# Editing a nanobody against a Pseudomonas DUF3077 protein

The target is a DUF3077 domain-containing protein from Pseudomonas, possibly just one domain of it.

Target sequence: MKKIVPDPPTDQPTFYVLTTPPLTREQAIARATSLMHRLSKAGEEYLKAETDEEIIFALDTLEILNEVLGGLISHIKRLESAS

Starting nanobody, numbered sequentially along the chain: DVQLVESGGGLVQPGGSLRLSCAASGDIILVFDMGWYRQAPGKQRELVATITTTGSTDYADSVKGRFTISRDNAKNTVYLQMNSLRPEDTAVYYCNAEVLGPRPDVGDYWGQGTLVTVSS

The predicted pose of the binder on its target:
Amino acid sequence: MKKIVPDPPTDQPTFYVLTTPPLTREQAIARATSLMHRLSKAGEEYLKAETDEEIIFALDTLEILNEVLGGLISHIKRLESAS
Amino acid sequence: DVQLVESGGGLVQPGGSLRLSCAASGDIILVFDMGWYRQAPGKQRELVATITTTGSTDYADSVKGRFTISRDNAKNTVYLQMNSLRPEDTAVYYCNAEVLGPRPDVGDYWGQGTLVTVSS
């Protein structure tokens, strides 16, 4: 009896870097660097947030960026291991 | 794909007002800074106004006090309220946004432009 492939774990990043073709090392590093810059700017926006709505939006933005960056870093680690 | 669609341009008399709108749509994870630029015939494209996700704004000196940029994050939409319009405001106005797409890539996107003519 074949096992059904389970859904991804819920505590994993909700976004995987799944491109066709897969990102090269240079592409993945460039995108990770860009996202690190955007994460820093999002932190500054969080510090400026005054209303509850602005604070919630800023924290959601930080969370999304962190998840995407985590996926990119995992991909880079795999590429470094393969070399 | 990401598309920016401007609207609200037209012909207006000096001293009049217009409100420009621009909505970002498509495969979007996040929209960051949004802004308006303009290009008059024979001139380089110039910054008019920018706005961050929390509403921090920056304006060109030539429009301060007359133009107001705002945004609706739920709609990924930026607005430009243009008051006390002058003939020198005549230009094609372009919407700009920084967007995180699903590949995951950050890019600058531009609308096709909307013409504003200020003339008697």

All structures and binding effects here are computed predictions, and none is an experimental finding.

## 1. What do D33K and P104Q do to the starting nanobody?

Result: The design is a poorer predicted binder. In CDR1, D33 forms a salt bridge with target K41, whereas lysine carries the same charge as K41 and finds no lasting partner. In CDR3, Q104 keeps proline's contacts with target V68 and L72 and adds Y16, so the lost bridge is the likelier cost. The starting design remains the incumbent, the best so far, on which each new design is built.

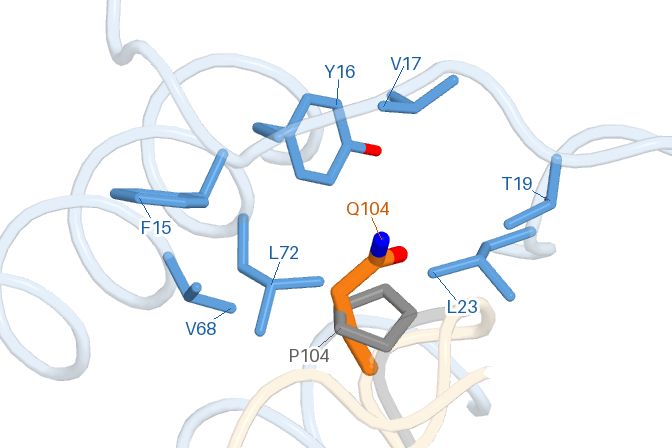
P104Q near target Y16, V68 and L72, with the old side chain gray, the new one orange and target residues blue. Dashes in these pictures mark polar contacts in a single prediction; the text counts only contacts that most of the models share.

## 2. How does the incumbent respond to D33N and D105G?

Result: The predicted effect is strongly negative. Asparagine removes the charge that pairs with target K41, and glycine removes the CDR3 side chain resting against target R31. The design cannot be placed reliably on the target, so neither loss can be singled out.

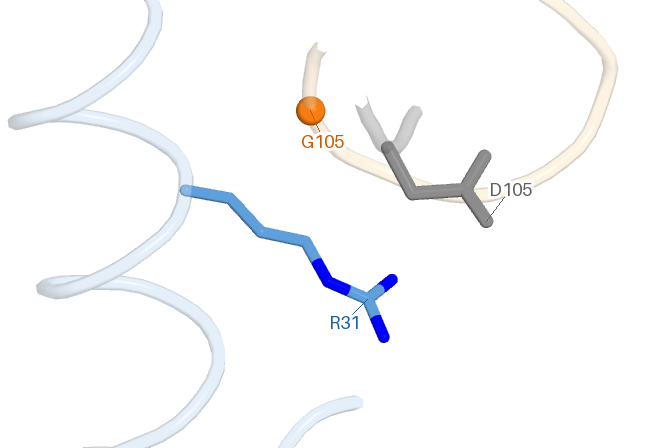
D105G beside target R31, with the variant laid onto the earlier design's pose.

## 3. What follows from G55K, S56K and P104L?

Result: This is a better predicted binder, and it becomes the incumbent. In CDR2, S56 only grazes target K48, but K56 lies against it, hydrogen-bonds to its backbone and forms salt bridges with target E50 and E54. K55 merely brushes E54. As the binder repositions, L104 adds target V17 and T19 to V68 and L72. Complementary charge and wider nonpolar contact may both contribute.

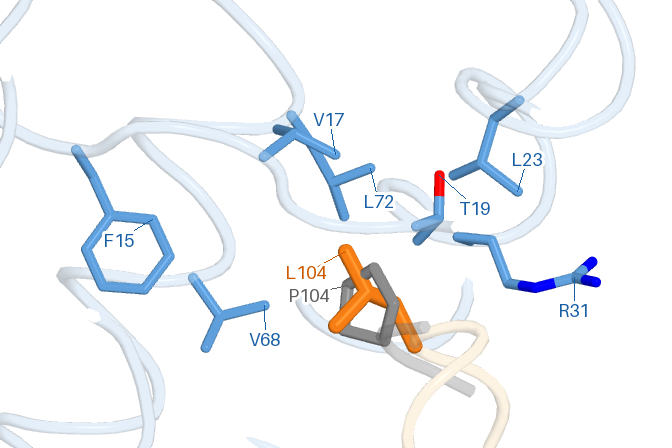
P104L among target V17, T19, V68 and L72.

## 4. What happens with I29L, L30F, F32L and D105Q?

Result: Together they are predicted to be very harmful, and no dependable pose emerges. In the incumbent's CDR1, I29 is only lightly engaged, but L30 sits against target T61, I64 and L65, and F32 against R38 and L65. All three replacements are hydrophobic, so shape may matter here, although the part played by D105Q beside target R31 is unresolved.

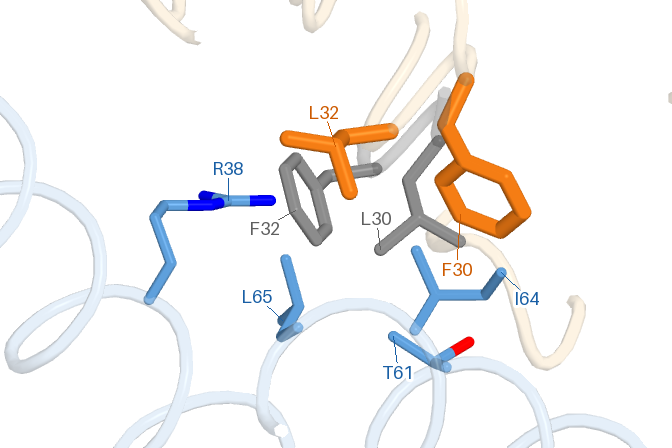
L30F and F32L with target R38, T61, I64 and L65.

## 5. What is the effect of T54V and V106L?

Result: The pair is predicted to be helpful and is carried forward. In CDR2, valine gives up threonine's hydrogen bond to target E45 but still meets E45, A49 and E54, so that bond appears dispensable. In CDR3, L106 lies along target R38 as valine does. Elsewhere, binder D33 gains a salt bridge to R38 and F32 reaches target T61, while K56 loses its backbone hydrogen bond. The benefit may be indirect.

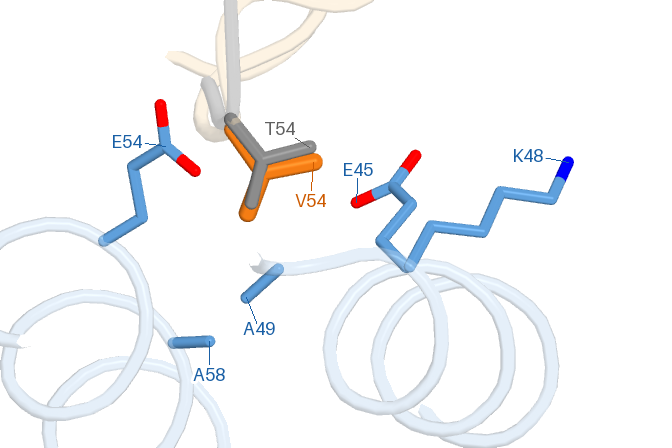
T54V beside target E45, A49 and E54.

## 6. How do G26E, I28L, I29T and L106E fare?

Result: They give a much poorer predicted binder. In CDR1, position 26 stays unengaged, L28 reaches target F15, and T29 only skims it. E106 hydrogen-bonds to target S34 and pairs with R38. However, the binder moves, losing the D33 bridge to target R38, the K56 bridge to E50 and the F32 contact with T61. The new polar contacts seem not to compensate.

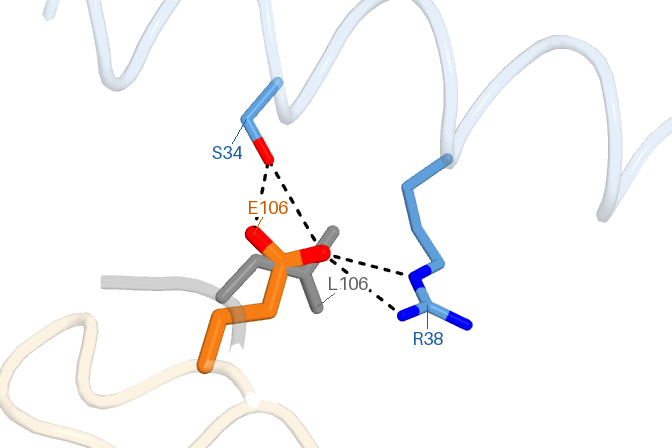
L106E next to target S34 and R38.

## 7. What comes of G26Q, D33S and L104G?

Result: The predicted effect is negative. Position 26 again has no partner. Serine cannot keep D33's salt bridge to target R38, and glycine lacks the side chain that L104 sets against target V68 and L72. The binder resettles, and its CDR2 loses contacts with target E45, K48 and A49. Either deletion of a working side chain could be responsible.

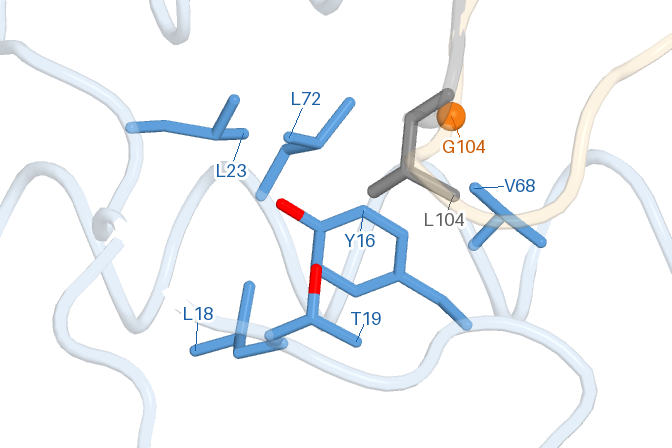
L104G near target T19, V68 and L72.

## 8. What do F32I and D105P do?

Result: The design is a far poorer predicted binder. F32 spans target R38, T61 and L65, while the smaller isoleucine reaches only R38. P105 still meets target R31, but the pose changes somewhat and binder R103 loses its hold on target T19, T20 and P21. Reduced reach at 32 and a proline constraining CDR3 are both plausible causes.

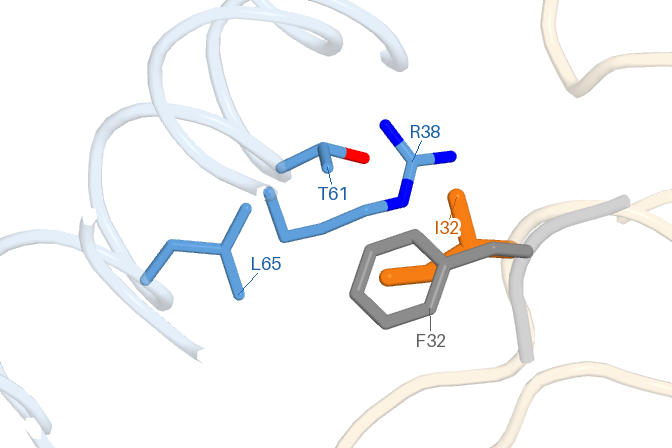
F32I with target R38, T61 and L65.

## 9. What about P102Y, R103S, D105Q and G107D?

Result: These CDR3 edits are predicted to be helpful, making this design the incumbent. S103 gives up arginine's contacts with target T19, T20 and P21, but keeps the backbone hydrogen bond to target R31 without putting a positive charge beside it. Q105 adds another hydrogen bond to R31. Y102, like proline, only grazes T19, and position 107 stays unengaged. A better match to R31 is a reasonable inference. D105Q also appears in design 4, suggesting that the CDR1 edits account for that loss.

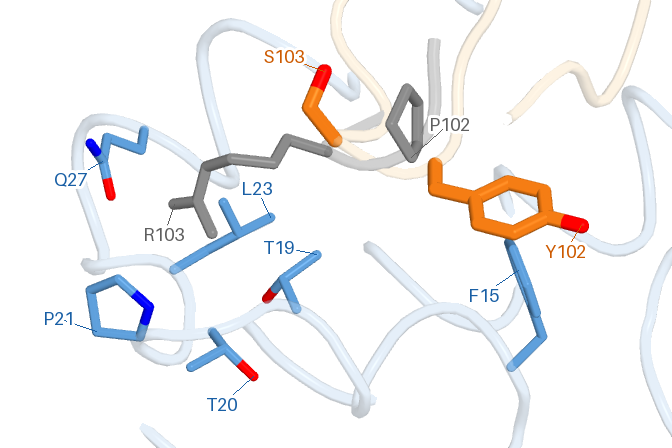
R103S and P102Y near target T19, T20 and P21.

## 10. How does the incumbent take T53H, E98W and Y102W?

Result: It becomes a poorer predicted binder, so the edits are dropped. In CDR2, H53 adds target A42, E45 and T61 to threonine's contact with F57, and in CDR3, W102 reaches target K3. But W98, also in CDR3, cannot form glutamate's salt bridge with target R38, and binder D33 loses its bridge there too. Leaving R38 without these partners probably outweighs the added contact.

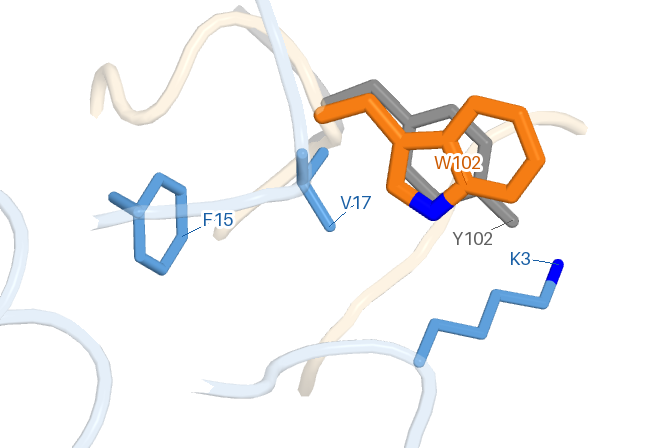
Y102W near target K3, F15 and V17.

## 11. What happens with I29V, L30F, F32L and L100Y?

Result: The predicted effect is severely negative, with no trustworthy placement on the target. The incumbent has I29 against target I4 and F15, and L100, in CDR3, against target L35. Both change size here, alongside the same edits at 30 and 32 as in design 4. That shared pair is a suspect, though it is not isolated.

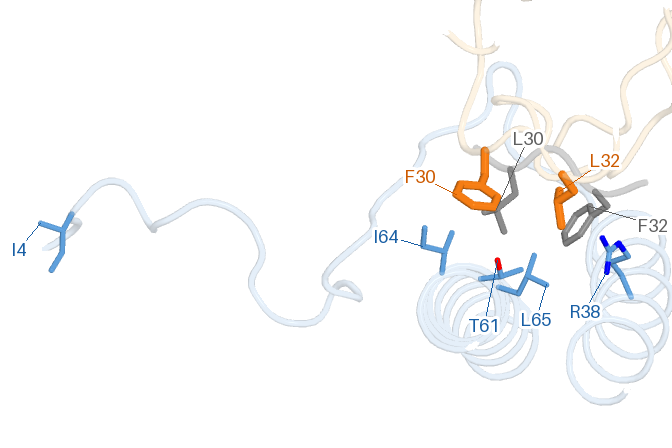
L30F and F32L with target I4, R38, T61, I64 and L65.

## 12. What follows from I29F, L30F and L100D?

Result: This is a much poorer predicted binder, and its pose is too uncertain to interpret. Two aromatic rings may crowd CDR1, where L30 fits against target I64 and L65. Aspartate also puts a charge where L100 meets the nonpolar target L35. Keeping F32 is not enough to protect this design.

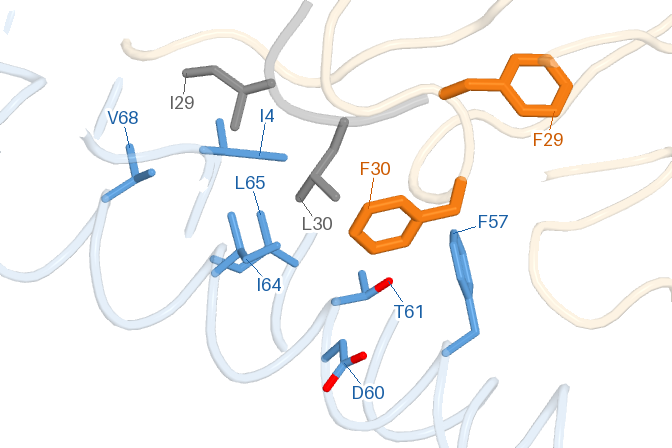
L30F and I29F near target I4, I64 and L65, with the variant laid onto the earlier design's pose.

## 13. What is the effect of I29W and T53V?

Result: The pair is predicted to be highly harmful. V53 meets target F57 just as threonine does. W29 leaves target I4 and F15 for D7, P8, P9, I64 and V68, hydrogen-bonding to the D7 backbone. The binder slides, and its L30 comes off target I64 and L65. The bulky ring seems to gain contacts by displacing its neighbor.

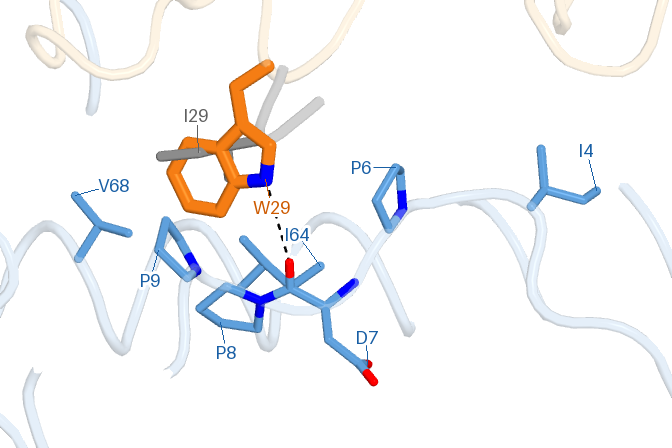
I29W among target D7, P8, P9, I64 and V68.

## 14. How do F32Q, D33W and Y102M fare?

Result: Their predicted effect is strongly negative. Q32 hydrogen-bonds to target R38 but loses the ring's contacts with T61 and L65. W33 forfeits the salt bridges to target R38 and K41 and gains no stable partner. M102 stays as peripheral as tyrosine, which points toward the CDR1 edits.

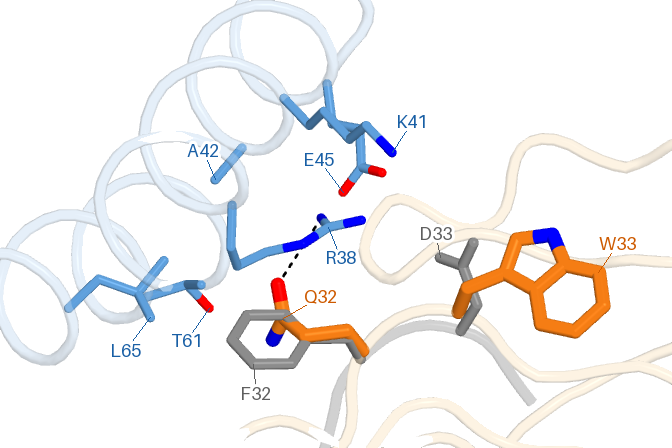
F32Q and D33W with target R38, K41, T61 and L65.

## 15. What comes of L30M and V54Y?

Result: The design is a far poorer predicted binder. Methionine meets target T61 instead of I64 and L65. Tyrosine keeps target E45 but loses A49 and E54, while binder T53 and K56 no longer rest against target F57 and K48. The ring may be too large for this spot, and methionine may lack the fit of branched leucine.

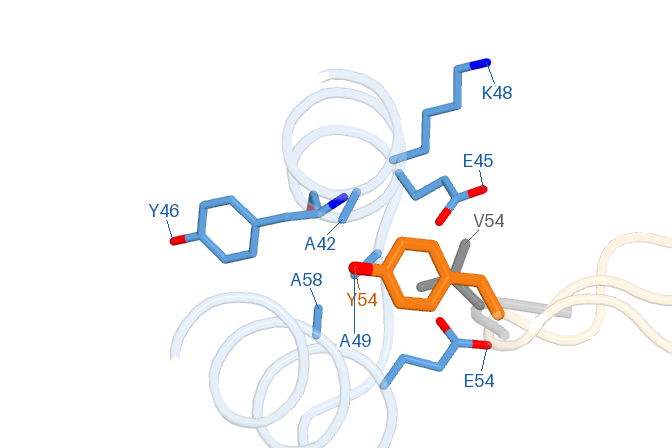
V54Y near target E45, K48, A49 and E54.

## 16. What do L30I, F32R, K56G and E98K do?

Result: They are predicted to be very harmful. I30 retains only target I64. G56 and K98 lose the salt bridges to target E50 and R38, respectively. The nanobody adopts a different pose, with R32 meeting target T14 and F57 and pairing with D60. Two new positive charges where the binder faces R38 plausibly disfavor the earlier arrangement.

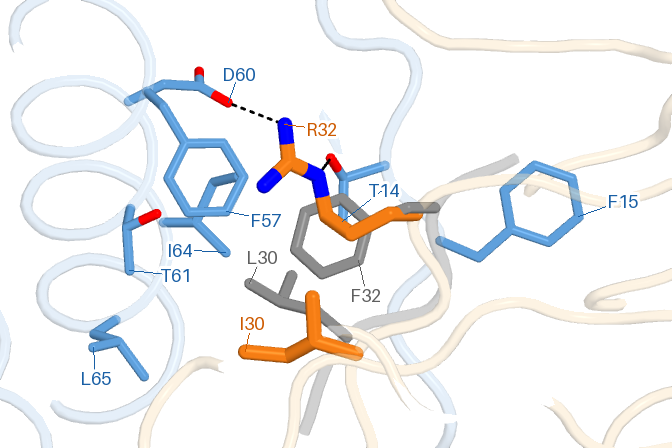
F32R and L30I near target T14, F57, D60 and I64, with the old binder laid onto the new pose.

## 17. What about L30F, F32L and L100F?

Result: Predicted binding is much poorer. F30 contacts target F57, T61 and I64 but not L65, and L32 keeps only R38. F100 extends from target L35 to L65 and V68, while binder L104 loses target L72. Trading the ring between positions 30 and 32 takes both off L65, which may also help explain designs 4 and 11.

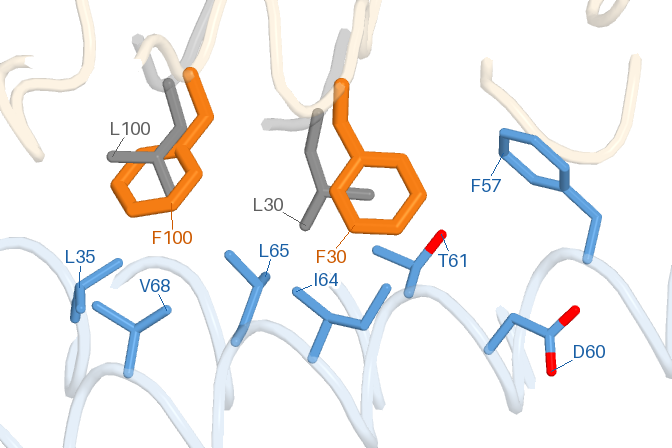
L30F and L100F among target L35, F57, T61, I64, L65 and V68.

## 18. How does the incumbent respond to D33R and L104K?

Result: The predicted effect is negative. R33 replaces salt bridges to target R38 and K41 with a glancing contact to the like-charged R38. K104 keeps target L72 and trades F15 and T19 for V17 and V68, bringing a charge to a largely nonpolar patch. Either mismatch could contribute, and the first echoes D33K.

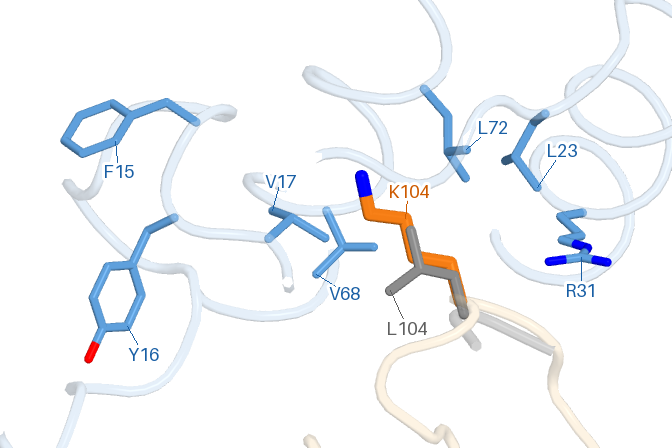
L104K near target F15, V17, V68 and L72.

## 19. What happens with F32D and L104F?

Result: The two edits make a far poorer predicted binder. F104 keeps leucine's contacts and adds target I4 and V68. D32 forms a salt bridge with target R38 but abandons T61 and L65. Meanwhile, binder D33 loses its own R38 bridge and L30 leaves target I64 and L65. Disruption of CDR1 is the likelier cause.

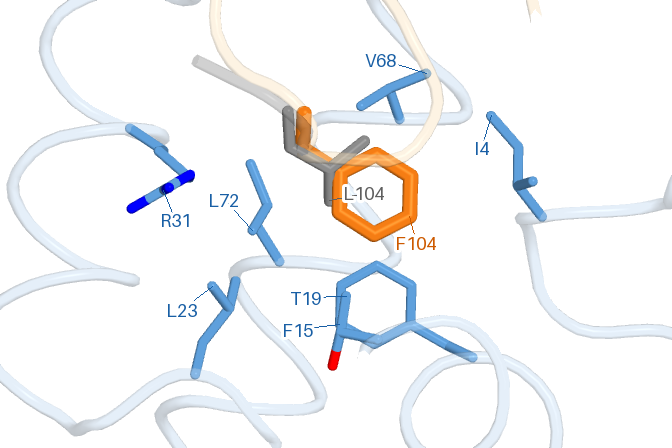
L104F among target I4, F15, T19, V68 and L72.

## Which design is best overall?

Design 9 is a far better predicted binder than the start, and its interface is modelled with confidence. It carries T54V, G55K, S56K, P102Y, R103S, P104L, D105Q, V106L and G107D.

Final sequence: DVQLVESGGGLVQPGGSLRLSCAASGDIILVFDMGWYRQAPGKQRELVATITTVKKTDYADSVKGRFTISRDNAKNTVYLQMNSLRPEDTAVYYCNAEVLGYSLQLDDYWGQGTLVTVSS

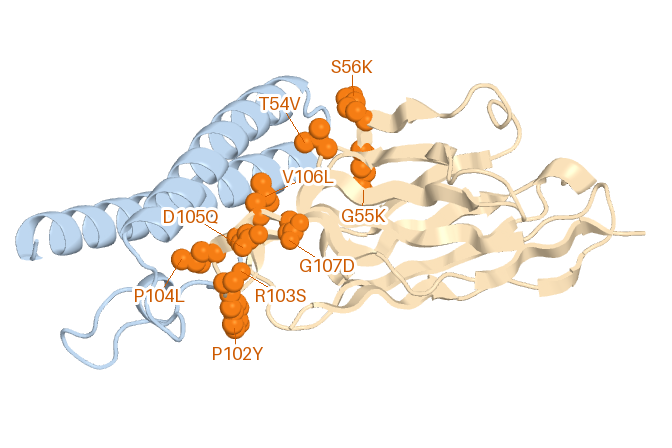
The whole final complex, with the target pale blue, the binder pale orange and side chains that differ from the start as orange spheres.

## What does this target want from a binder?

Every design combines edits, so preferences at single positions are inferences. The predictions favor a closely fitted hydrophobic CDR1: I29 against target I4 and F15, L30 against I64 and L65, and the F32 ring across R38, T61 and L65. Every design that alters one of these is a much poorer predicted binder, even with similar replacements.

They also favor acidic side chains at binder 33 and 98, facing target R38 and, for D33, K41. In CDR2, they favor a compact valine at 54 and a lysine at 56 near target E50, with T53 and framework N73 resting against target F57.

In CDR3, the favored set is leucine at 100 against target L35, at 104 against F15, T19 and L72, and at 106 along R38, with neutral, polar S103 and Q105 at target R31.

The predictions argue against positive charge at binder 32, 33 or 98, large rings at 29, 30 or 54, and new contacts that come at the expense of CDR1's fit or the salt bridges to target R38.